Biochemist: The target is a Peptidase M15B domain-containing protein from Pseudomonadota.

Target sequence: MNVYSSNEDTPNAPDMLSWRVHTQKNDPLPLPELKARLLALGIDADRYARTTGLSIELEPTTLADAGYDRYQRPLLLTVDAARAWHAMRQAAVRDGIVLDAISGYRSYAYQFGIFENKLAQGKTLQEILTVNAAPGFSEHHSGEALDIGMPGEPPVEENFEGSSAFAWLQGHAGRFGFHLSYPRNNPHGIVYEPWHWRWRAR

Starting nanobody, numbered sequentially: QVQLVETGGGLVQPGGSLKLSCAASGSLFDFYIMGWYRQAPGKQRELVATMDYDGNSTSEDSVKGRFTISRDNAKNTVYLQMNSLKPEDTAVYYCNAVYVDSPPDNYWGQGTQVTVSS

A model of the two together, with the target as the first chain:
Amino acid sequence: MNVYSSNEDTPNAPDMLSWRVHTQKNDPLPLPELKARLLALGIDADRYARTTGLSIELEPTTLADAGYDRYQRPLLLTVDAARAWHAMRQAAVRDGIVLDAISGYRSYAYQFGIFENKLAQGKTLQEILTVNAAPGFSEHHSGEALDIGMPGEPPVEENFEGSSAFAWLQGHAGRFGFHLSYPRNNPHGIVYEPWHWRWRAR
Amino acid sequence: QVQLVETGGGLVQPGGSLKLSCAASGSLFDFYIMGWYRQAPGKQRELVATMDYDGNSTSEDSVKGRFTISRDNAKNTVYLQMNSLKPEDTAVYYCNAVYVDSPPDNYWGQGTQVTVSS
């Protein structure tokens, strides 16, 4: 599907060569700096990983343009996740289902901003960690996770479970490498998120 | 903890205009994706327009060219300018604020009635 041109005289790919995945560089926060910022918030990264079963998700150095989310923002994913998302969306359309991307890649800095904003709102760190993964531990950091919905419907609500899109995802997402990360009663202490799907290499 | 209060609804004749306002309480407005949804009797709540915190906006095809969402972060307020109103725009209009996370912060106002009737 995506083909990189080996010819340096091809500054703009022809329509046939537009199958190339457009990529951009990413400058990940170094792991020691991540751990230092977590400690400054009061989070010991090693202890947190042991108690939750979550792992630090490394930010990719390269991100692919996977189109646009429902808010018309660039949707960013790893190259492989972007290819899988494209294939899955096309398969869903053939079955009469339109899958809507709500959110993709999320930087460590963005996740720290979420925590800082909730703390400013008066929530305690303990309360936030009950429902949010600590910065560095969100699957969205990997560029392999997507929040999915249906066009026109409210985003990121449990009632997505009753949608035709969710039914389709349950039957079909696995063959594209996408899996539901946080089913009911998951071992990570994260609430049920029927919208949250992660691509895995096999 | 975030409260959203819609104002500006009412009765208007076809072809008329209304401007809805949604005032948000709380300190996090600048980080929320703001949206307007509407719900007609017997129908599900449906998206009308959104605006993210960078000012990028979307609107549904049925209202494109007629409705404009705007946002004033200094006043913690989002607006929906509705022009060329039609009877099919009759609905309760809800303000929505979403902070996309796992789980998301997702808040709704109580709604304001818009009725378009001759």

Structural biologist: The structures and binding changes here are all computed predictions, not measurements.

Biochemist: Tighter or looser binding after D105E in the binder's CDR3?

Structural biologist: Neither, really, as modelled. The longer acid keeps the salt bridge to target K118 and adds a hydrogen bond to target N132, but binder L28, D52 and S102 lose contacts, perhaps cancelling the gain. The starting design remains the current lead.

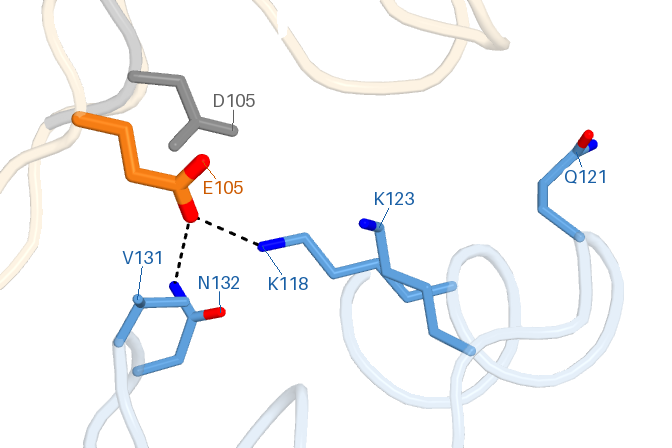
D105E, with the old side chain gray, the new one orange, and target residues including K118 and N132 blue. In every panel, a dashed line is a polar contact in that particular model; some don't hold up in repeat predictions, and the text doesn't count them.

Biochemist: How do T58S, S102T and D105Y change affinity?

Structural biologist: They are predicted to lower it sharply, leaving no reliable pose. Tyrosine removes the charge that pairs with target K118, and serine offers less surface to target Y71 and Q72, but no single swap can be blamed.

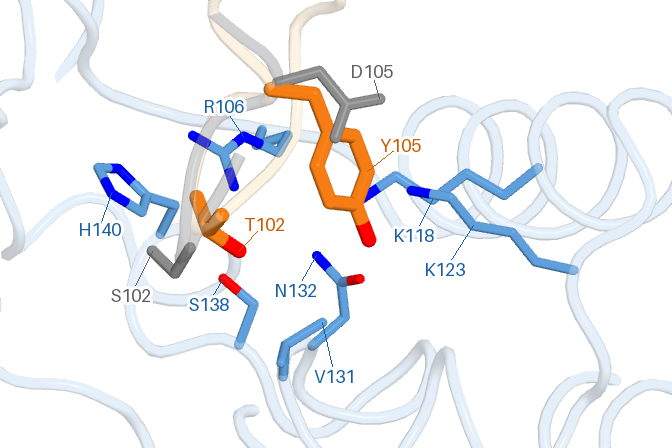
S102T and D105Y near target R106, K118 and N132.

Biochemist: Is the variant with L28I, T58V and P104R predicted to be the better binder?

Structural biologist: Yes, predicted better, and it becomes the current lead. Binder 104 trades proline's packing against target V156 and W195 for a salt bridge to E158 and contact with V191. Binder I28 leaves target N117, while V58 keeps only target Q72. The new charge pair may help, though it isn't tested alone.

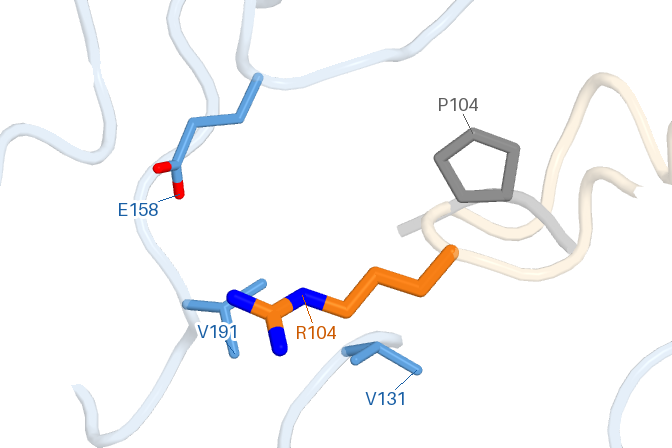
P104R with target V131, E158 and V191.

Biochemist: Tighter or looser after Y32I, I33F and D101E?

Structural biologist: Much looser, by prediction, with no dependable placement. In the current lead, binder D101 forms salt bridges to target R73 and R106 and hydrogen bonds to S103 and Y110. A longer acid may not fit that network, although phenylalanine could also crowd target Y71, and losing binder Y32 may matter.

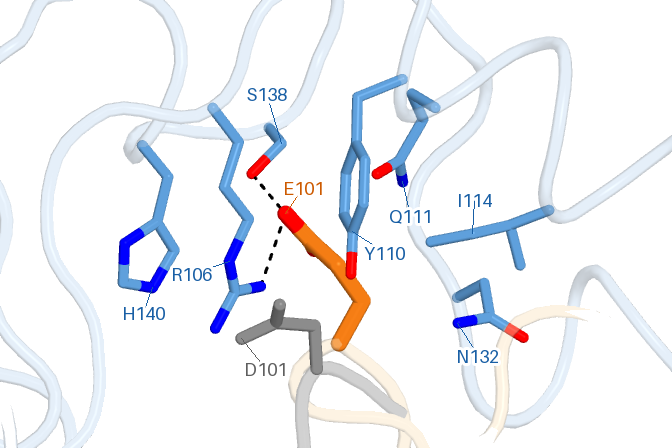
D101E among target R106, Y110 and N132.

Biochemist: What do F31L, Y32F and D54Y do to affinity?

Structural biologist: It is expected to stay about level, so they aren't kept. Binder 31 eases away from target N117, 32 loses its faint touch on target Q121, and 54 just grazes target Y4. New packing by binder S27 and F29 may compensate.

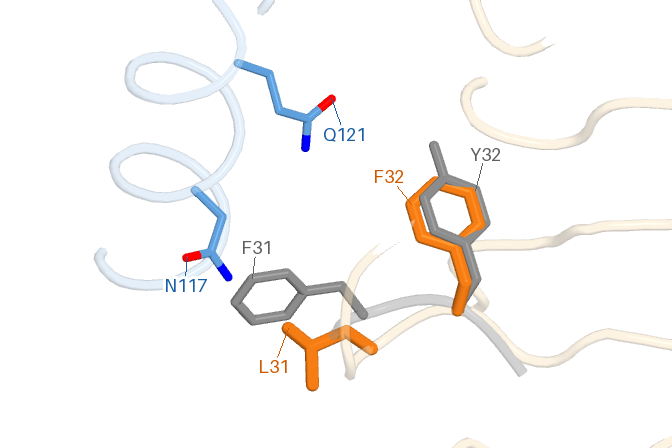
F31L and Y32F beside target N117 and Q121.

Biochemist: Is the Y99N and R104V variant predicted to bind better?

Structural biologist: Yes, predicted better, and both swaps carry forward. Valine gives up the salt bridge to target E158 and rests against hydrophobic V131. The smaller asparagine only brushes target Y110 and I114, while binder F31 now packs against both, possibly using room the tyrosine vacates.

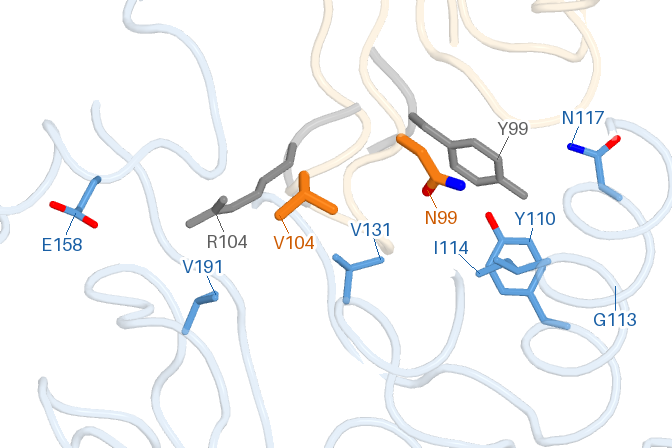
R104V and Y99N with target Y110, I114, V131 and E158.

Biochemist: Tighter or looser with V98N?

Structural biologist: Far looser in the prediction, and the pose becomes uncertain. Binder V98 lies against target P155 in the starting complex, and a polar amide probably suits that nonpolar ring poorly.

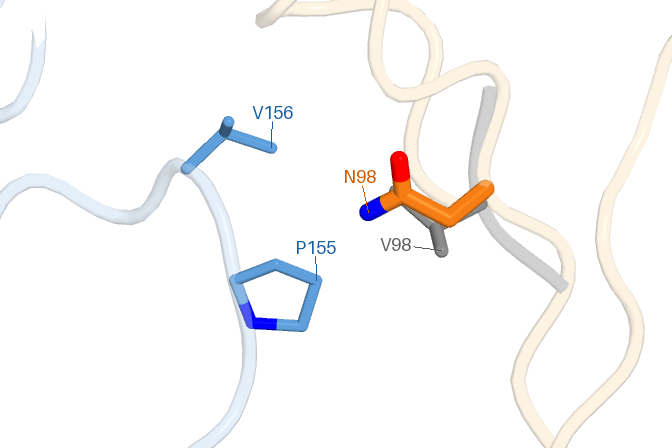
V98N next to target P155 and V156.

Biochemist: How does D30R in CDR1 change affinity?

Structural biologist: It raises predicted affinity and joins the current lead. Neither side chain holds a steady target contact, so the effect looks indirect. The pose shifts: binder D52, N56 and V58 gain packing against target R73, Q72 and Y71 respectively, while framework Y37 and L47 leave target P154 and G152.

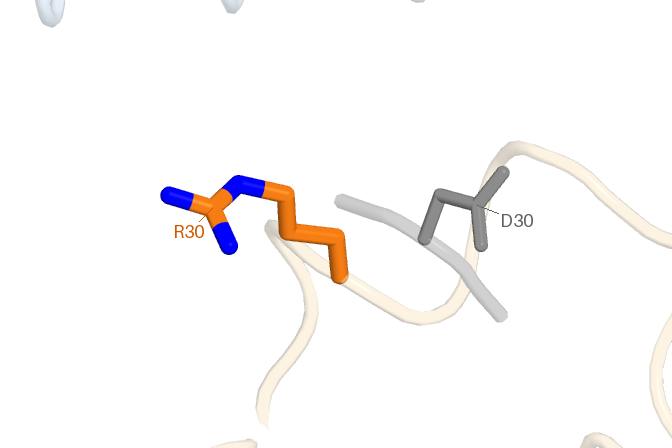
D30R, with no target residue close enough to draw.

Biochemist: Is the variant with I33V, S57T and V100P predicted to be the better binder?

Structural biologist: No, predicted much worse. The shorter V33 keeps target Y71 but loses R73, and T57 leaves target S6. Proline at binder 100 touches target Y71 and R73 but gives up I102 and P155. Gains elsewhere apparently cannot replace that packing.

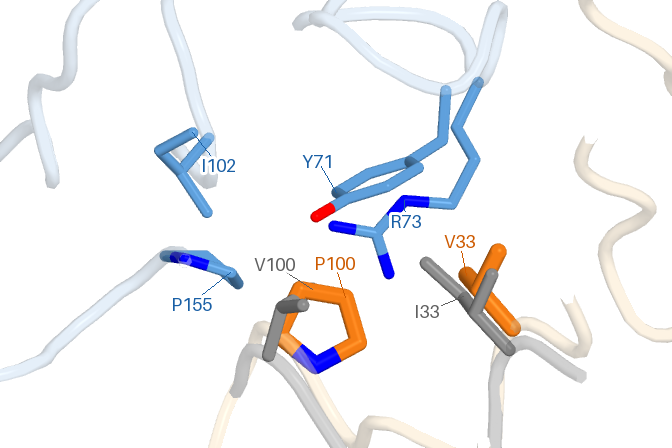
V100P and I33V with target Y71, R73, I102 and P155.

Biochemist: Tighter or looser after I28S, S57D and Y107S?

Structural biologist: Modelled as far looser, without a trustworthy pose. The serines shrink binder I28, which rests on target Q121, and binder Y107, which skims target Q121 and K123. Aspartate adds charge beside target S6. Any of these could contribute.

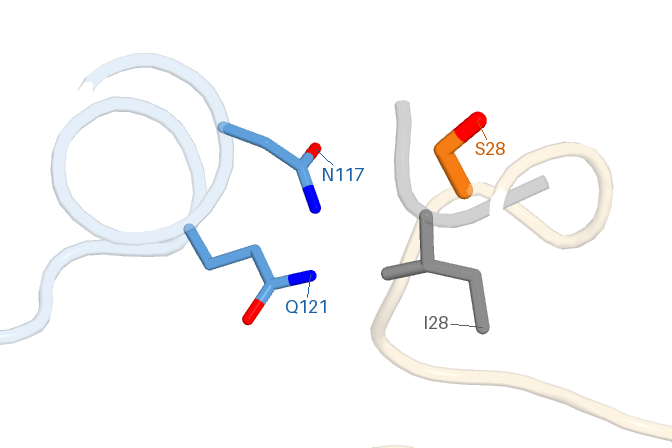
I28S near target N117 and Q121.

Biochemist: How do I28T, F31Y and Y32P affect affinity?

Structural biologist: Predicted affinity falls steeply, and no clear pose emerges. Binder F31 lies along the target helix at Y110, G113, I114 and N117, where an added hydroxyl may not fit. Proline could also distort CDR1, and threonine offers target Q121 less nonpolar surface.

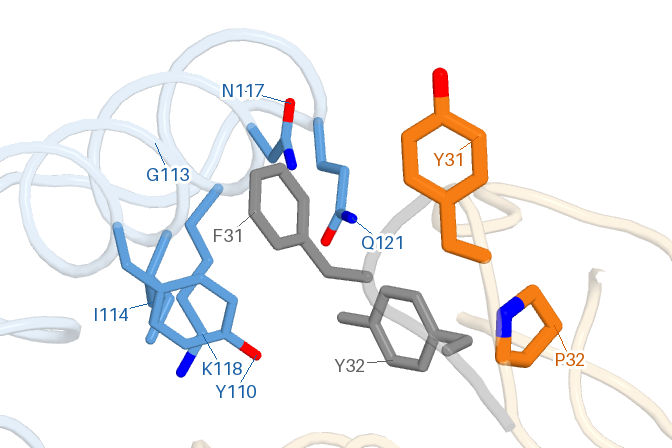
F31Y and Y32P with target Y110, I114, N117 and Q121.

Biochemist: Is the S102L variant predicted to bind better?

Structural biologist: No, predicted far worse. Serine hydrogen-bonds to target K118 and N132, whereas leucine only packs against them and I114. Those polar partners seem to need a hydroxyl more than extra hydrophobic bulk.

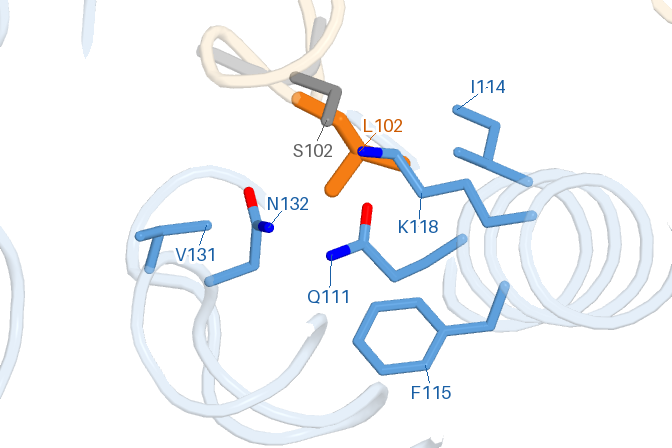
S102L among target I114, K118 and N132.

Biochemist: Tighter or looser with N56L and V100Y?

Structural biologist: Computed to be much looser, with no settled placement. Binder V100 nestles among target Y71, I102 and P155, where tyrosine may be too large. Changing binder N56, which lies against target Q72, could also play a part.

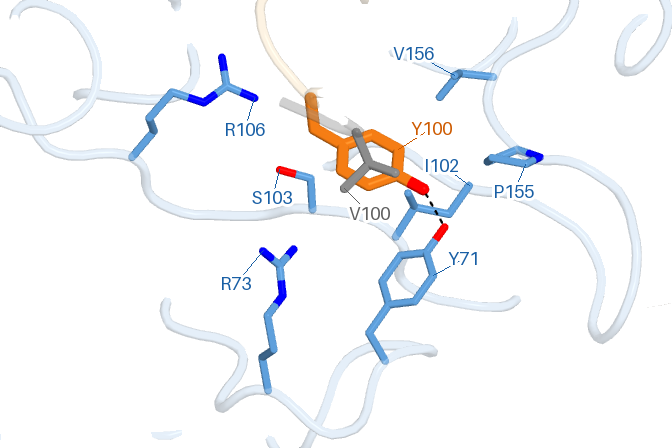
V100Y with target Y71, I102 and P155.

Biochemist: How does Y32R change affinity?

Structural biologist: It is expected to lower it greatly, and the pose is unreliable. Binder Y32 only grazes target N117 and Q121, so its contacts don't explain such a drop. Repulsion from target R73 or K118 is one possibility.

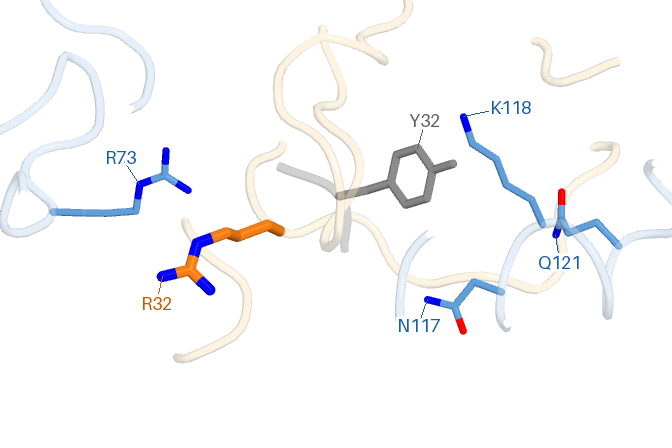
Y32R near target R73, N117, K118 and Q121.

Biochemist: Is the V104R variant predicted to be the better binder?

Structural biologist: Yes, predicted better, and it is kept. Both side chains pack against target V131, and the earlier salt bridge to E158 doesn't return, so the contacts leave the gain unexplained. It hints that Y99N drives the earlier paired improvement, though the pose has since changed.

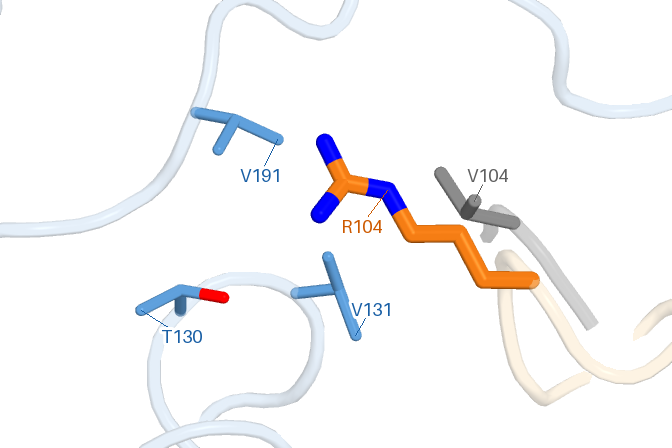
V104R beside target T130, V131 and V191.

Biochemist: Which design is best overall?

Structural biologist: This one, carrying L28I, D30R, T58V, Y99N and P104R. It has a confidently modelled interface and is predicted to bind far better than the start.

Final sequence: QVQLVETGGGLVQPGGSLKLSCAASGSIFRFYIMGWYRQAPGKQRELVATMDYDGNSVSEDSVKGRFTISRDNAKNTVYLQMNSLKPEDTAVYYCNAVNVDSPRDNYWGQGTQVTVSS

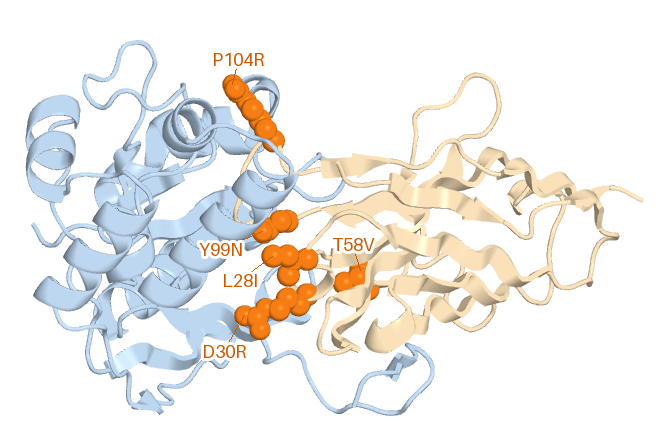
The whole final complex, with the target pale blue, the binder pale orange, and side chains that differ from the start as orange spheres.

Biochemist: So what does this target want from a binder?

Structural biologist: In CDR3, the predictions favor a compact hydrophobic V100 against target Y71, I102 and P155, an acidic D101 pairing with target R73 and R106, and a small polar S102 bonding to target K118. Binder 104 accepts valine or arginine against target V131, with arginine preferred in the final setting.

In CDR1, they favor aromatic F31 and Y32 along the target helix around N117, although a variant with leucine and phenylalanine there holds level. Binder I33 and CDR2 cover target Y71 to R73, while framework residues 69 to 74 run alongside target N2 to S6, partly through backbone hydrogen bonds.

The clearest things to avoid in the binder, each tested alone, are a polar amide at 98, leucine at 102 and arginine at 32. Reshaping positions 33, 100 or 101 also looks unfavorable, though that evidence comes only from combined swaps.